User: The target is Terminal repeat-encoded protein: MRMTEHVRYTMDCFMQLGVTFEVSPEAIIVTATDEDVYSIQFRDGIAEVAYRYYGKLKRLGVLQHVSTYTIEETPKMCEEIKEHIQ
The starting binder is a nanobody: EVQLVESGGGVVQPGGSLRLSCAASGFTAGDDLMYWYRQAAGIERELIASISSDGSTAYADSVKGRFTISRDNSENTMYLQMNSLRAEDTGLYYCVKITFYSDESLHGDVVWGQGTLVTVSS

The two are predicted to dock like this:
């Protein structure tokens, strides 16, 4: 599966779920609150989701965990992120 | 360097039509993804339509059936045909282009246009 198709599928999935996101040169970024952010990078057929917590100081994000998803798991990934930001 | 220039915005009555254009200047190689956002005053930006370099499209439910995205790769231009316009479609419309330099990982450039205003007045 081409990386372009994986990125587009992810954007389409977020769009259908009503999740606001931004695309940067290296990641899809979902801001859950003013204190935490999901960053999604795509490599070798895998979406790597990094969850960072910025806390009250808002100067440095602390990586909390990384989860990985295949392209076929894209709906699961998007639903899990949506549940966290709601 | 790549620049995007939107055109085609204006004032239109409800039920009317507009066609937006987004011309990309400069040379890019590789696959890309182009899309339209819109933003009404006081509301978050809404992604409304996307089109990939192979012509595959997707639409937000709010515009599906009324808007059609298309592209002419020979002219480096993307279009948004907007039919059956409603007051809620009023806003600033931006085109965005993502150019990918790798098939193995997300690495690319993201370019935004300056926007074109669409006003649907009742």
């Amino acid at each position: 599966m081409r990386m372009t198709e994986h990125v587009r599928y992810t954007m389409d999935c977020f769009m259908q779920l009503g999740v606001t996101f931004e695309v940067s040169p290296e990641a899809i970024i979902v801001t859950a609150t003013d204190e935490d952010v999901y960053s999604i990078q795509f490599r070798d057929g895998i979406a790597e989701v990094a969850y960072r917590y910025y806390g009250k100081l808002k100067r440095l994000g602390v990586l909390q965990h990384v989860s990985t998803y295949t392209i076929e798991e894209t709906p699961k990934m998007c639903e899990e992120i949506k549940e966290h930001i709601q | 360097e790549v620049q995007l220039v939107e055109s085609g915005g204006g004032v239109v009555q409800p039920g009317g039509s507009l066609r937006l254009s987004c011309a990309a200047s400069g040379f890019t190689a590789g696959d890309d993804l182009m899309y339209w956002y819109r933003q009404a005053a006081g509301i978050e930006r809404e992604l409304i339509a996307s089109i990939s370099s192979d012509g595959s499209t997707a639409y937000a439910d709010s515009v599906k059936g009324r808007f059609t995205i298309s592209r002419d790769n020979s002219e480096n231009t993307m279009y948004l045909q907007m039919n059956s316009l409603r007051a809620e479609d009023t806003g600033l419309y931006y085109c965005v282009k993502i150019t990918f330099y790798s098939d193995e990982s997300l690495h690319g450039d993201v370019v935004w246009g300056q926007g074109t205003l669409v006003t649907v007045s009742s």
How does it sit on the target?

Reply: Every structure and outcome here is computed, not measured. Numbering runs sequentially along each chain, without an antibody scheme.

Binder Leu33, Tyr35, Leu47 and Ala58 cover a target helix bearing Arg8, Met11, Asp12 and Met15. In the binder's CDR3 loop, Phe100 meets the start of that helix, Leu106 nestles beside target Phe42, and Ile98 and Val110 rest against target Val23. The backbones of binder Glu104, Leu106 and Gly108 hydrogen-bond to those of target Asp44, Phe42 and Pro25, respectively.

User: Call the best binder so far the parent. What happens with p.Asp31Asn, p.Ser53Gly and p.Ala58Glu?

Reply: Binder Asp31 grazes target Arg2 and Thr4, Ser53 has no steady partner, and Ala58 rests on target Asp12. Predicted affinity is lower. The mutant cannot be placed reliably, but glutamate beside that aspartate could cause repulsion.

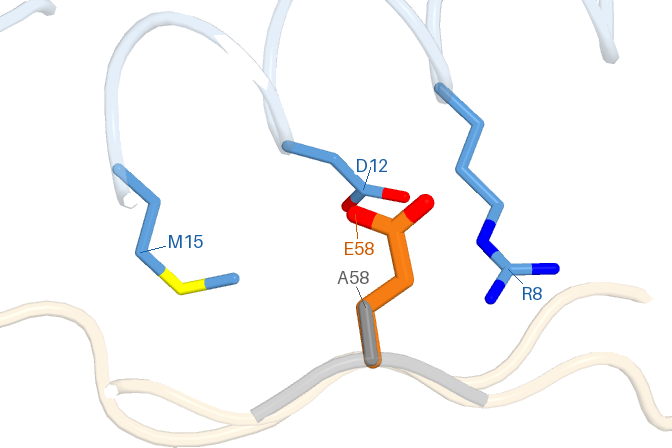
Change p.Ala58Glu is overlaid on the parent's pose, with the old side chain gray, the new orange, and target Arg8, Asp12 and Met15 blue. The close-ups each come from a single predicted structure, whose polar contacts are dashed; the text follows the consensus of the predictions, so the two can differ.

User: What about p.Val110Lys?

Reply: The valine lies along target Val23, Ser24 and Pro25. Lysine is disfavored by the calculation. Its contacts are uncertain, though a charge probably suits this largely nonpolar patch poorly.

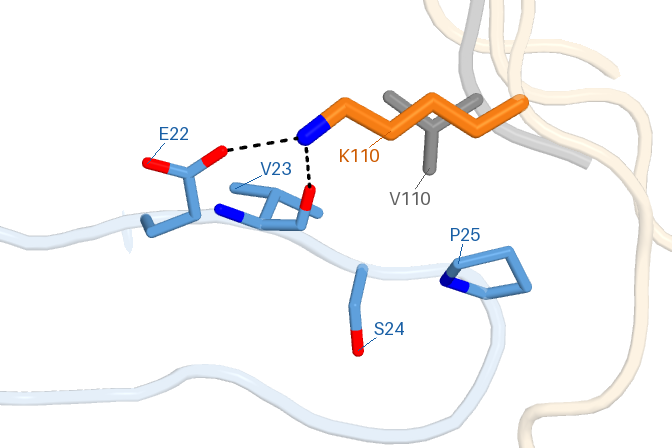
Change p.Val110Lys appears beside target Glu22, Val23, Ser24 and Pro25.

User: And p.Tyr35Leu with p.Ala58Leu?

Reply: The tyrosine touches target Met11, and the alanine target Asp12. This pair gives a predicted loss. No dependable pose emerges; removing the aromatic ring or crowding the aspartate could be responsible.

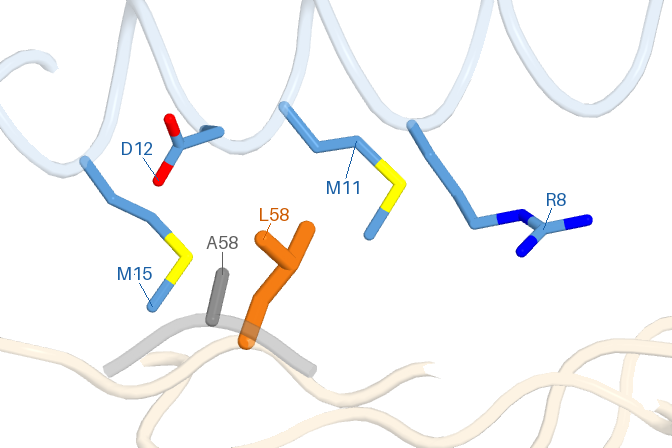
Target Arg8, Met11, Asp12 and Met15 are drawn around p.Ala58Leu.

User: How does p.Gly108Asn fare?

Reply: The glycine makes a backbone hydrogen bond to target Pro25. Asparagine is predicted to be tolerated, with no clear advantage, so the parent stays. The mutant's placement is too uncertain to tell whether the bond survives.

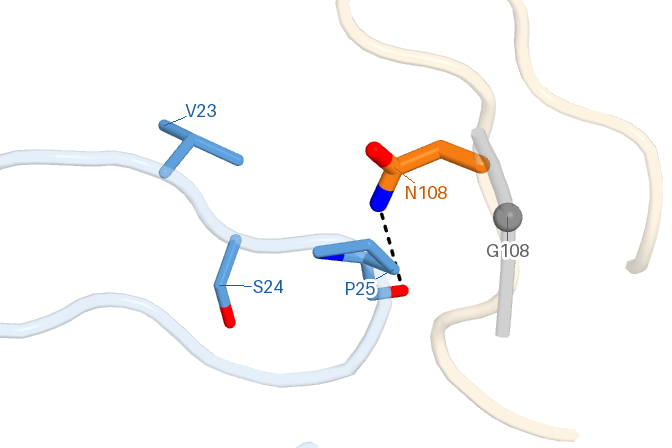
Change p.Gly108Asn is shown with target Val23, Ser24 and Pro25.

User: And p.Ser105Ile?

Reply: The serine leans on target Arg43. Predicted affinity is essentially unchanged, and the starting design remains the parent. Isoleucine touches the same arginine, apparently gaining little from its extra nonpolar surface.

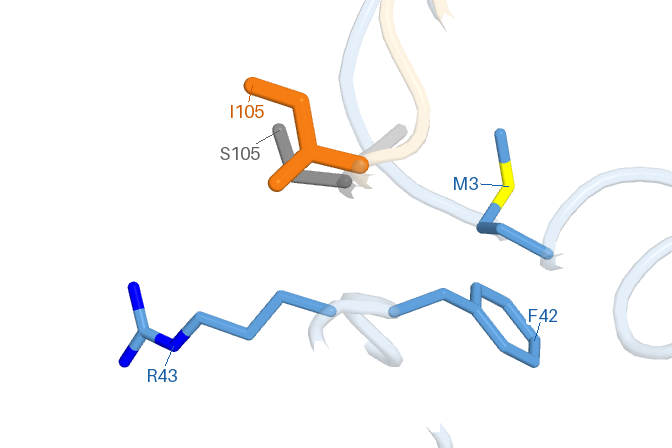
Change p.Ser105Ile appears with target Met3, Phe42 and Arg43.

User: What do p.Leu106Met and p.Val110Leu do together?

Reply: Binder Leu106 sits among target Met3, Glu26, Ala27 and Phe42, while binder Val110 covers target Val23 through Pro25. The pair is expected to enhance affinity, and this mutant becomes the parent.

Both new residues keep those contacts, and the methionine also reaches target Val7, perhaps because its flexible, unbranched chain extends deeper. Elsewhere, binder Tyr35 picks up target Val23, binder Ile98 shifts to target Pro25, and hydrogen bonds from binder Tyr37 to target Phe21 and from the binder Ser56 side chain to target Arg8 disappear. This mutant alone cannot separate the two changes.

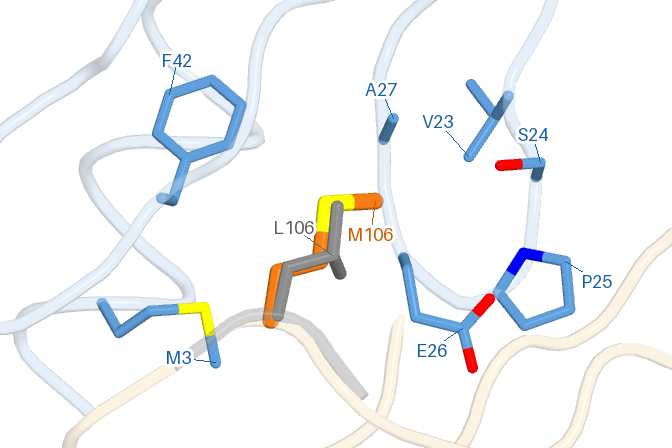
Change p.Leu106Met is shown among target Met3, Val23, Ser24, Pro25, Glu26, Ala27 and Phe42.

User: What about p.Leu33Ile, p.Asp103Glu and p.Leu110Arg?

Reply: Binder Leu33 contacts target Arg8 and Met11, Asp103 skims target Met1 and Met3, and Leu110 covers target Val23 through Pro25. Predicted affinity is far lower. There is no trustworthy pose, but arginine may repeat lysine's apparent mismatch at position 110.

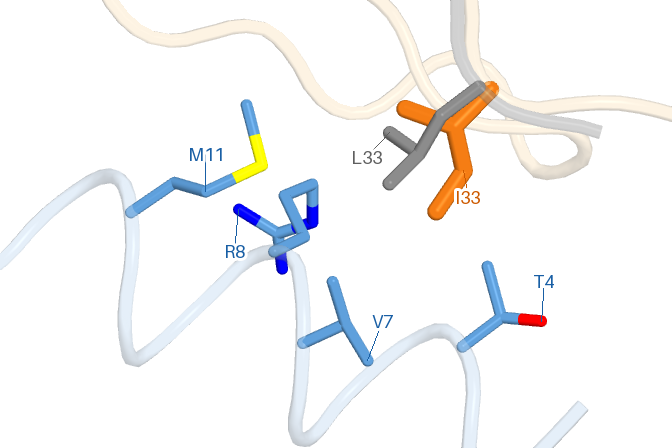
Change p.Leu33Ile is overlaid on the parent's pose near target Thr4, Val7, Arg8 and Met11.

User: And p.Asp54Arg with p.Phe100Met?

Reply: The aspartate lies near the like charge of target Glu5, and the phenylalanine presses against target Met3 and Thr4. The calculation strongly disfavors this mutant and leaves its position unresolved. Losing the ring may outweigh any relief of charge repulsion.

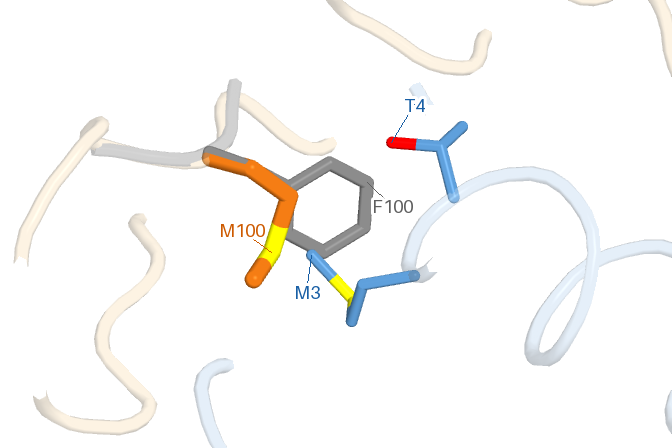
Change p.Phe100Met is superimposed on the parent's pose beside target Met3 and Thr4.

User: How about p.Ile98Pro, p.Phe100Tyr and p.Glu104Asp?

Reply: The isoleucine touches target Pro25, the phenylalanine meets target Met3 and Thr4, and the glutamate bonds through its backbone to target Asp44, despite their like charges. The result is a large predicted loss. Without a reliable structure, the cause is open: proline could distort CDR3, the added hydroxyl could fit poorly, or the shorter acid could worsen repulsion.

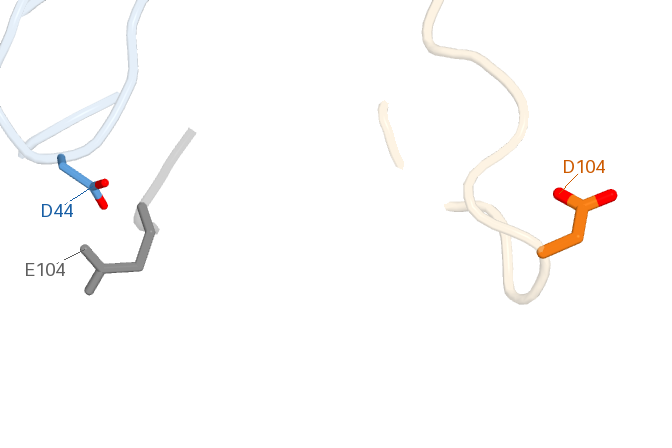
Change p.Glu104Asp is laid onto the parent's pose beside target Asp44.

User: What comes of p.Ser52Arg, p.Ser105Glu and p.Leu110Tyr?

Reply: Binder Ser52 brushes target Arg8, Ser105 contacts target Arg43, and Leu110 lies along target Val23 through Pro25. The combination is expected to reduce affinity. Its contacts cannot be assigned, though arginine facing arginine and an oversized tyrosine are plausible liabilities.

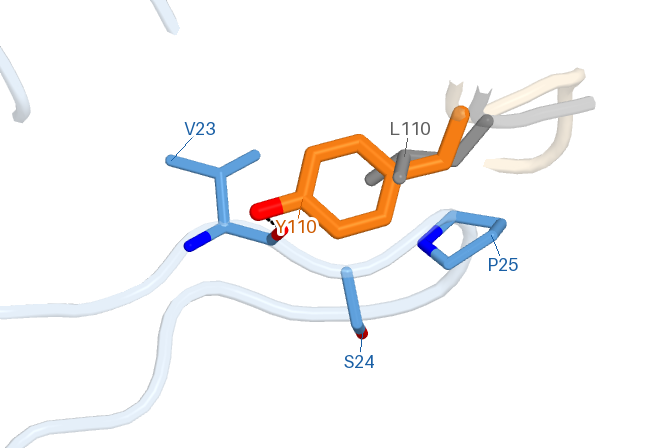
Target Val23, Ser24 and Pro25 are drawn beside p.Leu110Tyr.

User: And p.Gly108Val?

Reply: The glycine offers only its backbone bond to target Pro25. Valine is predicted to be advantageous and is carried forward. It keeps the bond and adds side-chain contact with the proline ring, a nonpolar match that may explain why it helps where asparagine does not.

Binder Glu44 and Ser50 also gain hydrogen bonds to target Thr20 and Asp12, respectively, and binder Ile98 reaches target Met11, while binder Tyr35 leaves target Val23.

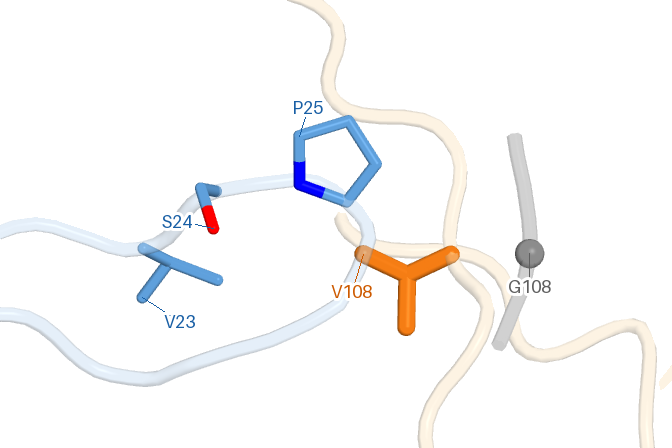
Change p.Gly108Val appears with target Val23, Ser24 and Pro25.

User: What about p.Phe100Met with p.Leu110Phe?

Reply: Binder Phe100 now covers target Met3, Thr4 and Val7, and binder Leu110 still spans target Val23 through Pro25. The pair is predicted to be severely damaging. No clear binding arrangement emerges; the ring may be missed at 100, too bulky at 110, or both.

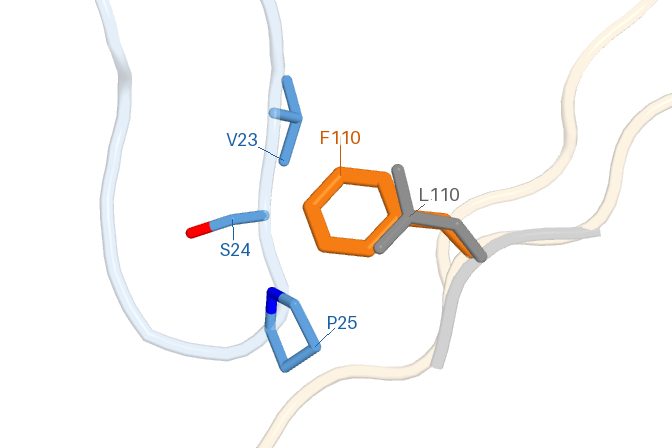
Change p.Leu110Phe is overlaid on the parent's pose by target Val23, Ser24 and Pro25.

User: How do p.Asp54Glu, p.Ile98Leu and p.His107Asn fare?

Reply: The aspartate has no consistent contact, the isoleucine touches target Met11 and Val23, and the histidine grazes target Pro25 and Glu26. Predicted affinity is higher, so all three changes enter the parent. Glutamate likewise lacks a partner, leucine keeps the same neighbors, and asparagine only brushes the proline. These contacts do not explain the gain.

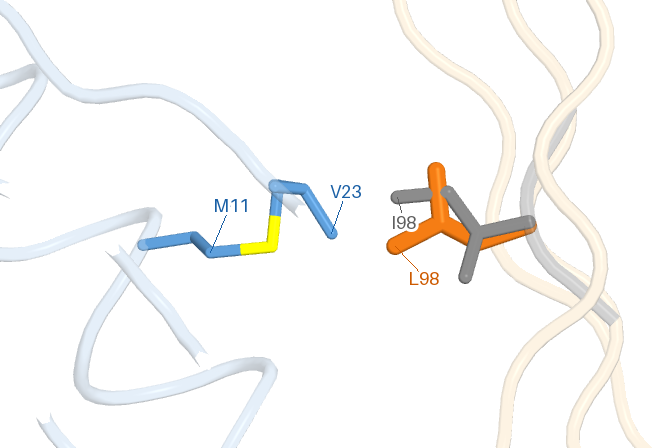
Change p.Ile98Leu is shown with target Met11 and Val23.

User: And p.Leu33Trp, p.Ser50Phe and p.Glu104Tyr?

Reply: The leucine rests on target Arg8, the serine hydrogen-bonds to target Asp12, and the glutamate pairs with the backbone of target Asp44. This mutant is disfavored by the calculation.

Tryptophan spreads over target Thr4, Val7 and Arg8, phenylalanine meets that same arginine, and tyrosine keeps the backbone bond. Binder Arg45 even gains a salt bridge to target Glu22. However, the serine's bond is gone, binder Leu98 leaves target Met11, and binder Met106 leaves target Val7. The bulky rings may displace better-fitting contacts.

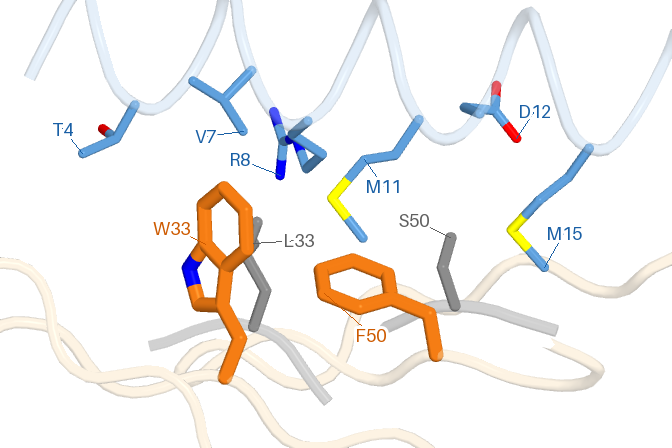
Changes p.Leu33Trp and p.Ser50Phe appear with target Thr4, Val7, Arg8, Met11, Asp12 and Met15.

User: What does p.Met106Leu do?

Reply: The methionine fits among target Val7, Glu26, Ala27 and Phe42. Restoring leucine brings a large predicted loss. It retains the backbone bond and the other neighbors but misses target Val7, while binder Leu110 loses target Val23. This single change supports the idea that methionine's reach matters.

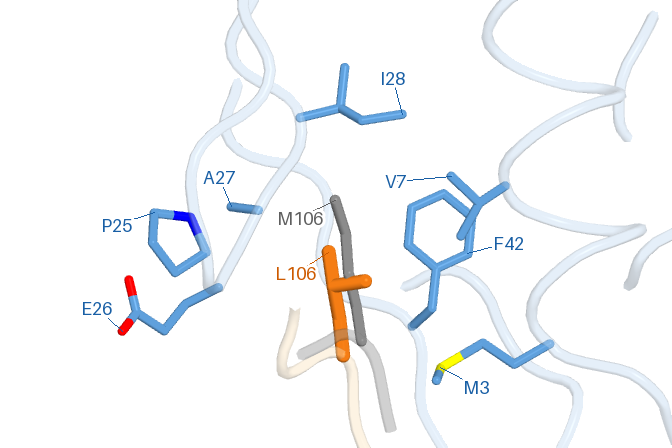
Change p.Met106Leu is shown among target Met3, Val7, Pro25, Glu26, Ala27, Ile28 and Phe42.

User: And p.Val108Gly?

Reply: The valine engages target Pro25 through both backbone and side chain. With glycine, predicted affinity is lower. The backbone bond persists, but the packing vanishes, as do the contacts of binder Ser50 and Leu98 with target Asp12 and Met11. Binder Asp31 gains a bond to target Thr4, apparently too little to compensate. Valine may also steady the loop.

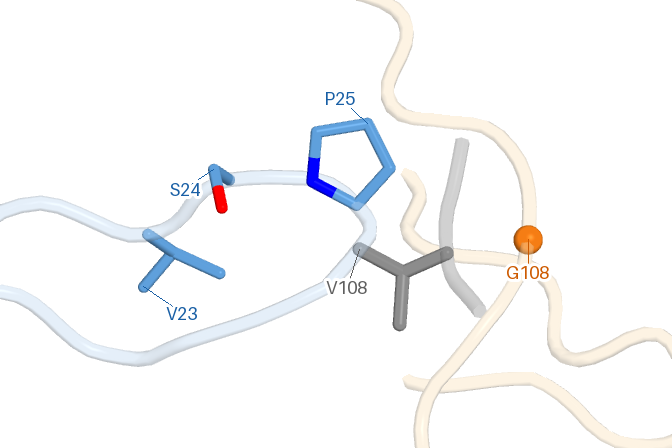
Target Val23, Ser24 and Pro25 are drawn around p.Val108Gly.

User: How about p.Met106Ile?

Reply: The methionine touches target Val7, Glu26, Ala27 and Phe42, and bonds to the phenylalanine's backbone. Isoleucine is expected to reduce affinity sharply. Its placement is uncertain, but like leucine it is branched and shorter, so it probably fills this pocket poorly.

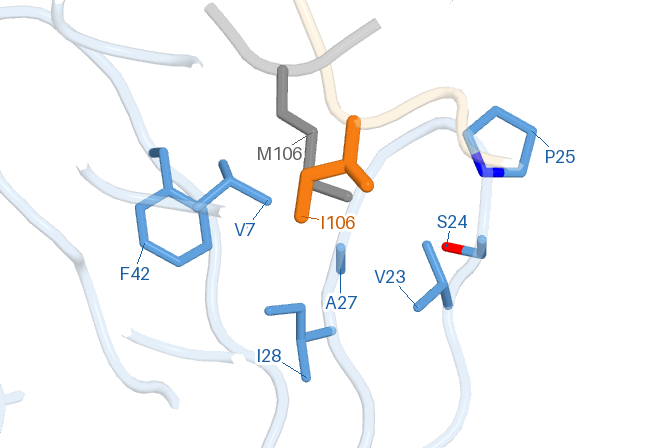
Change p.Met106Ile appears with target Val7, Val23, Ser24, Pro25, Ala27, Ile28 and Phe42.

User: What happens with p.Asp103Tyr?

Reply: The aspartate makes only glancing contact with target Met1 and Met3. Tyrosine is favored by the calculation and joins the parent. It settles against target Met1, although binder Leu110 loses target Val23. An aromatic ring probably suits methionine's nonpolar side chain better than a short acid does.

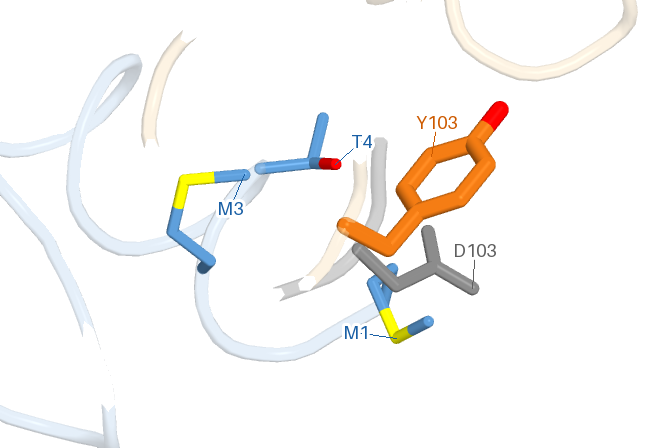
Change p.Asp103Tyr is shown beside target Met1, Met3 and Thr4.

User: And p.Ser50Ile with p.Phe100Ser?

Reply: The serine bonds to target Asp12, and the phenylalanine covers target Met3, Thr4 and Val7. Predicted affinity is much lower, so the parent stands. The mutant has no reliable pose, but it gives up both a hydrogen-bonding hydroxyl and a broad nonpolar surface, and either could matter.

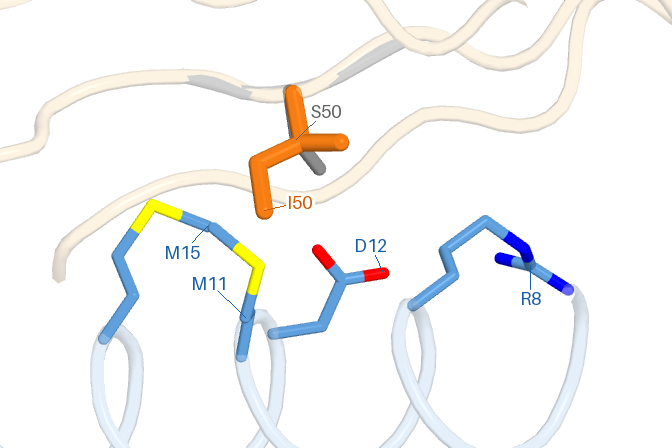
Change p.Ser50Ile is overlaid on the parent's pose near target Arg8, Met11, Asp12 and Met15.

User: Which design comes out best overall?

Reply: The calculation favors this one: EVQLVESGGGVVQPGGSLRLSCAASGFTAGDDLMYWYRQAAGIERELIASISSEGSTAYADSVKGRFTISRDNSENTMYLQMNSLRAEDTGLYYCVKLTFYSYESMNVDLVWGQGTLVTVSS

It carries p.Asp54Glu, p.Ile98Leu, p.Asp103Tyr, p.Leu106Met, p.His107Asn, p.Gly108Val and p.Val110Leu. Its predicted affinity is far higher than the starting design's, and its interface is modelled with confidence.

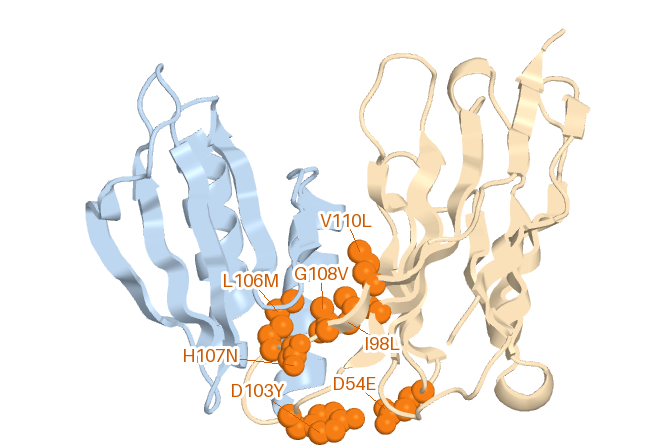
The whole final complex shows the target in pale blue and the binder in pale orange, with side chains that differ from the start as orange spheres.

User: What does this target want from a binder?

Reply: The predictions favor a CDR3 held by backbone hydrogen bonds from positions 104, 106 and 108, with well-fitted nonpolar contacts around them. Single changes give the clearest support to flexible methionine at 106 reaching target Val7, compact valine at 108 against target Pro25, and aromatic tyrosine at 103 against target Met1.

They also favor keeping binder Phe100 over target Met3, Thr4 and Val7. Every mutant replacing it shows a large predicted loss, although each carries other changes too. Along the target helix, the favored design has binder Leu33 on target Arg8, binder Tyr35 and Leu98 on target Met11, binder Leu47 on target Met15, and the binder's small Ser50 and Ala58 beside target Asp12.

The predictions argue against leucine or isoleucine at 106, glycine at 108, and positive charge at 110. With less certainty, because the changes come in combinations, they also discourage aromatic rings at 110 and larger side chains at 50 or 58, where the target's aspartate seems to suit small neighbors and a hydrogen-bond donor.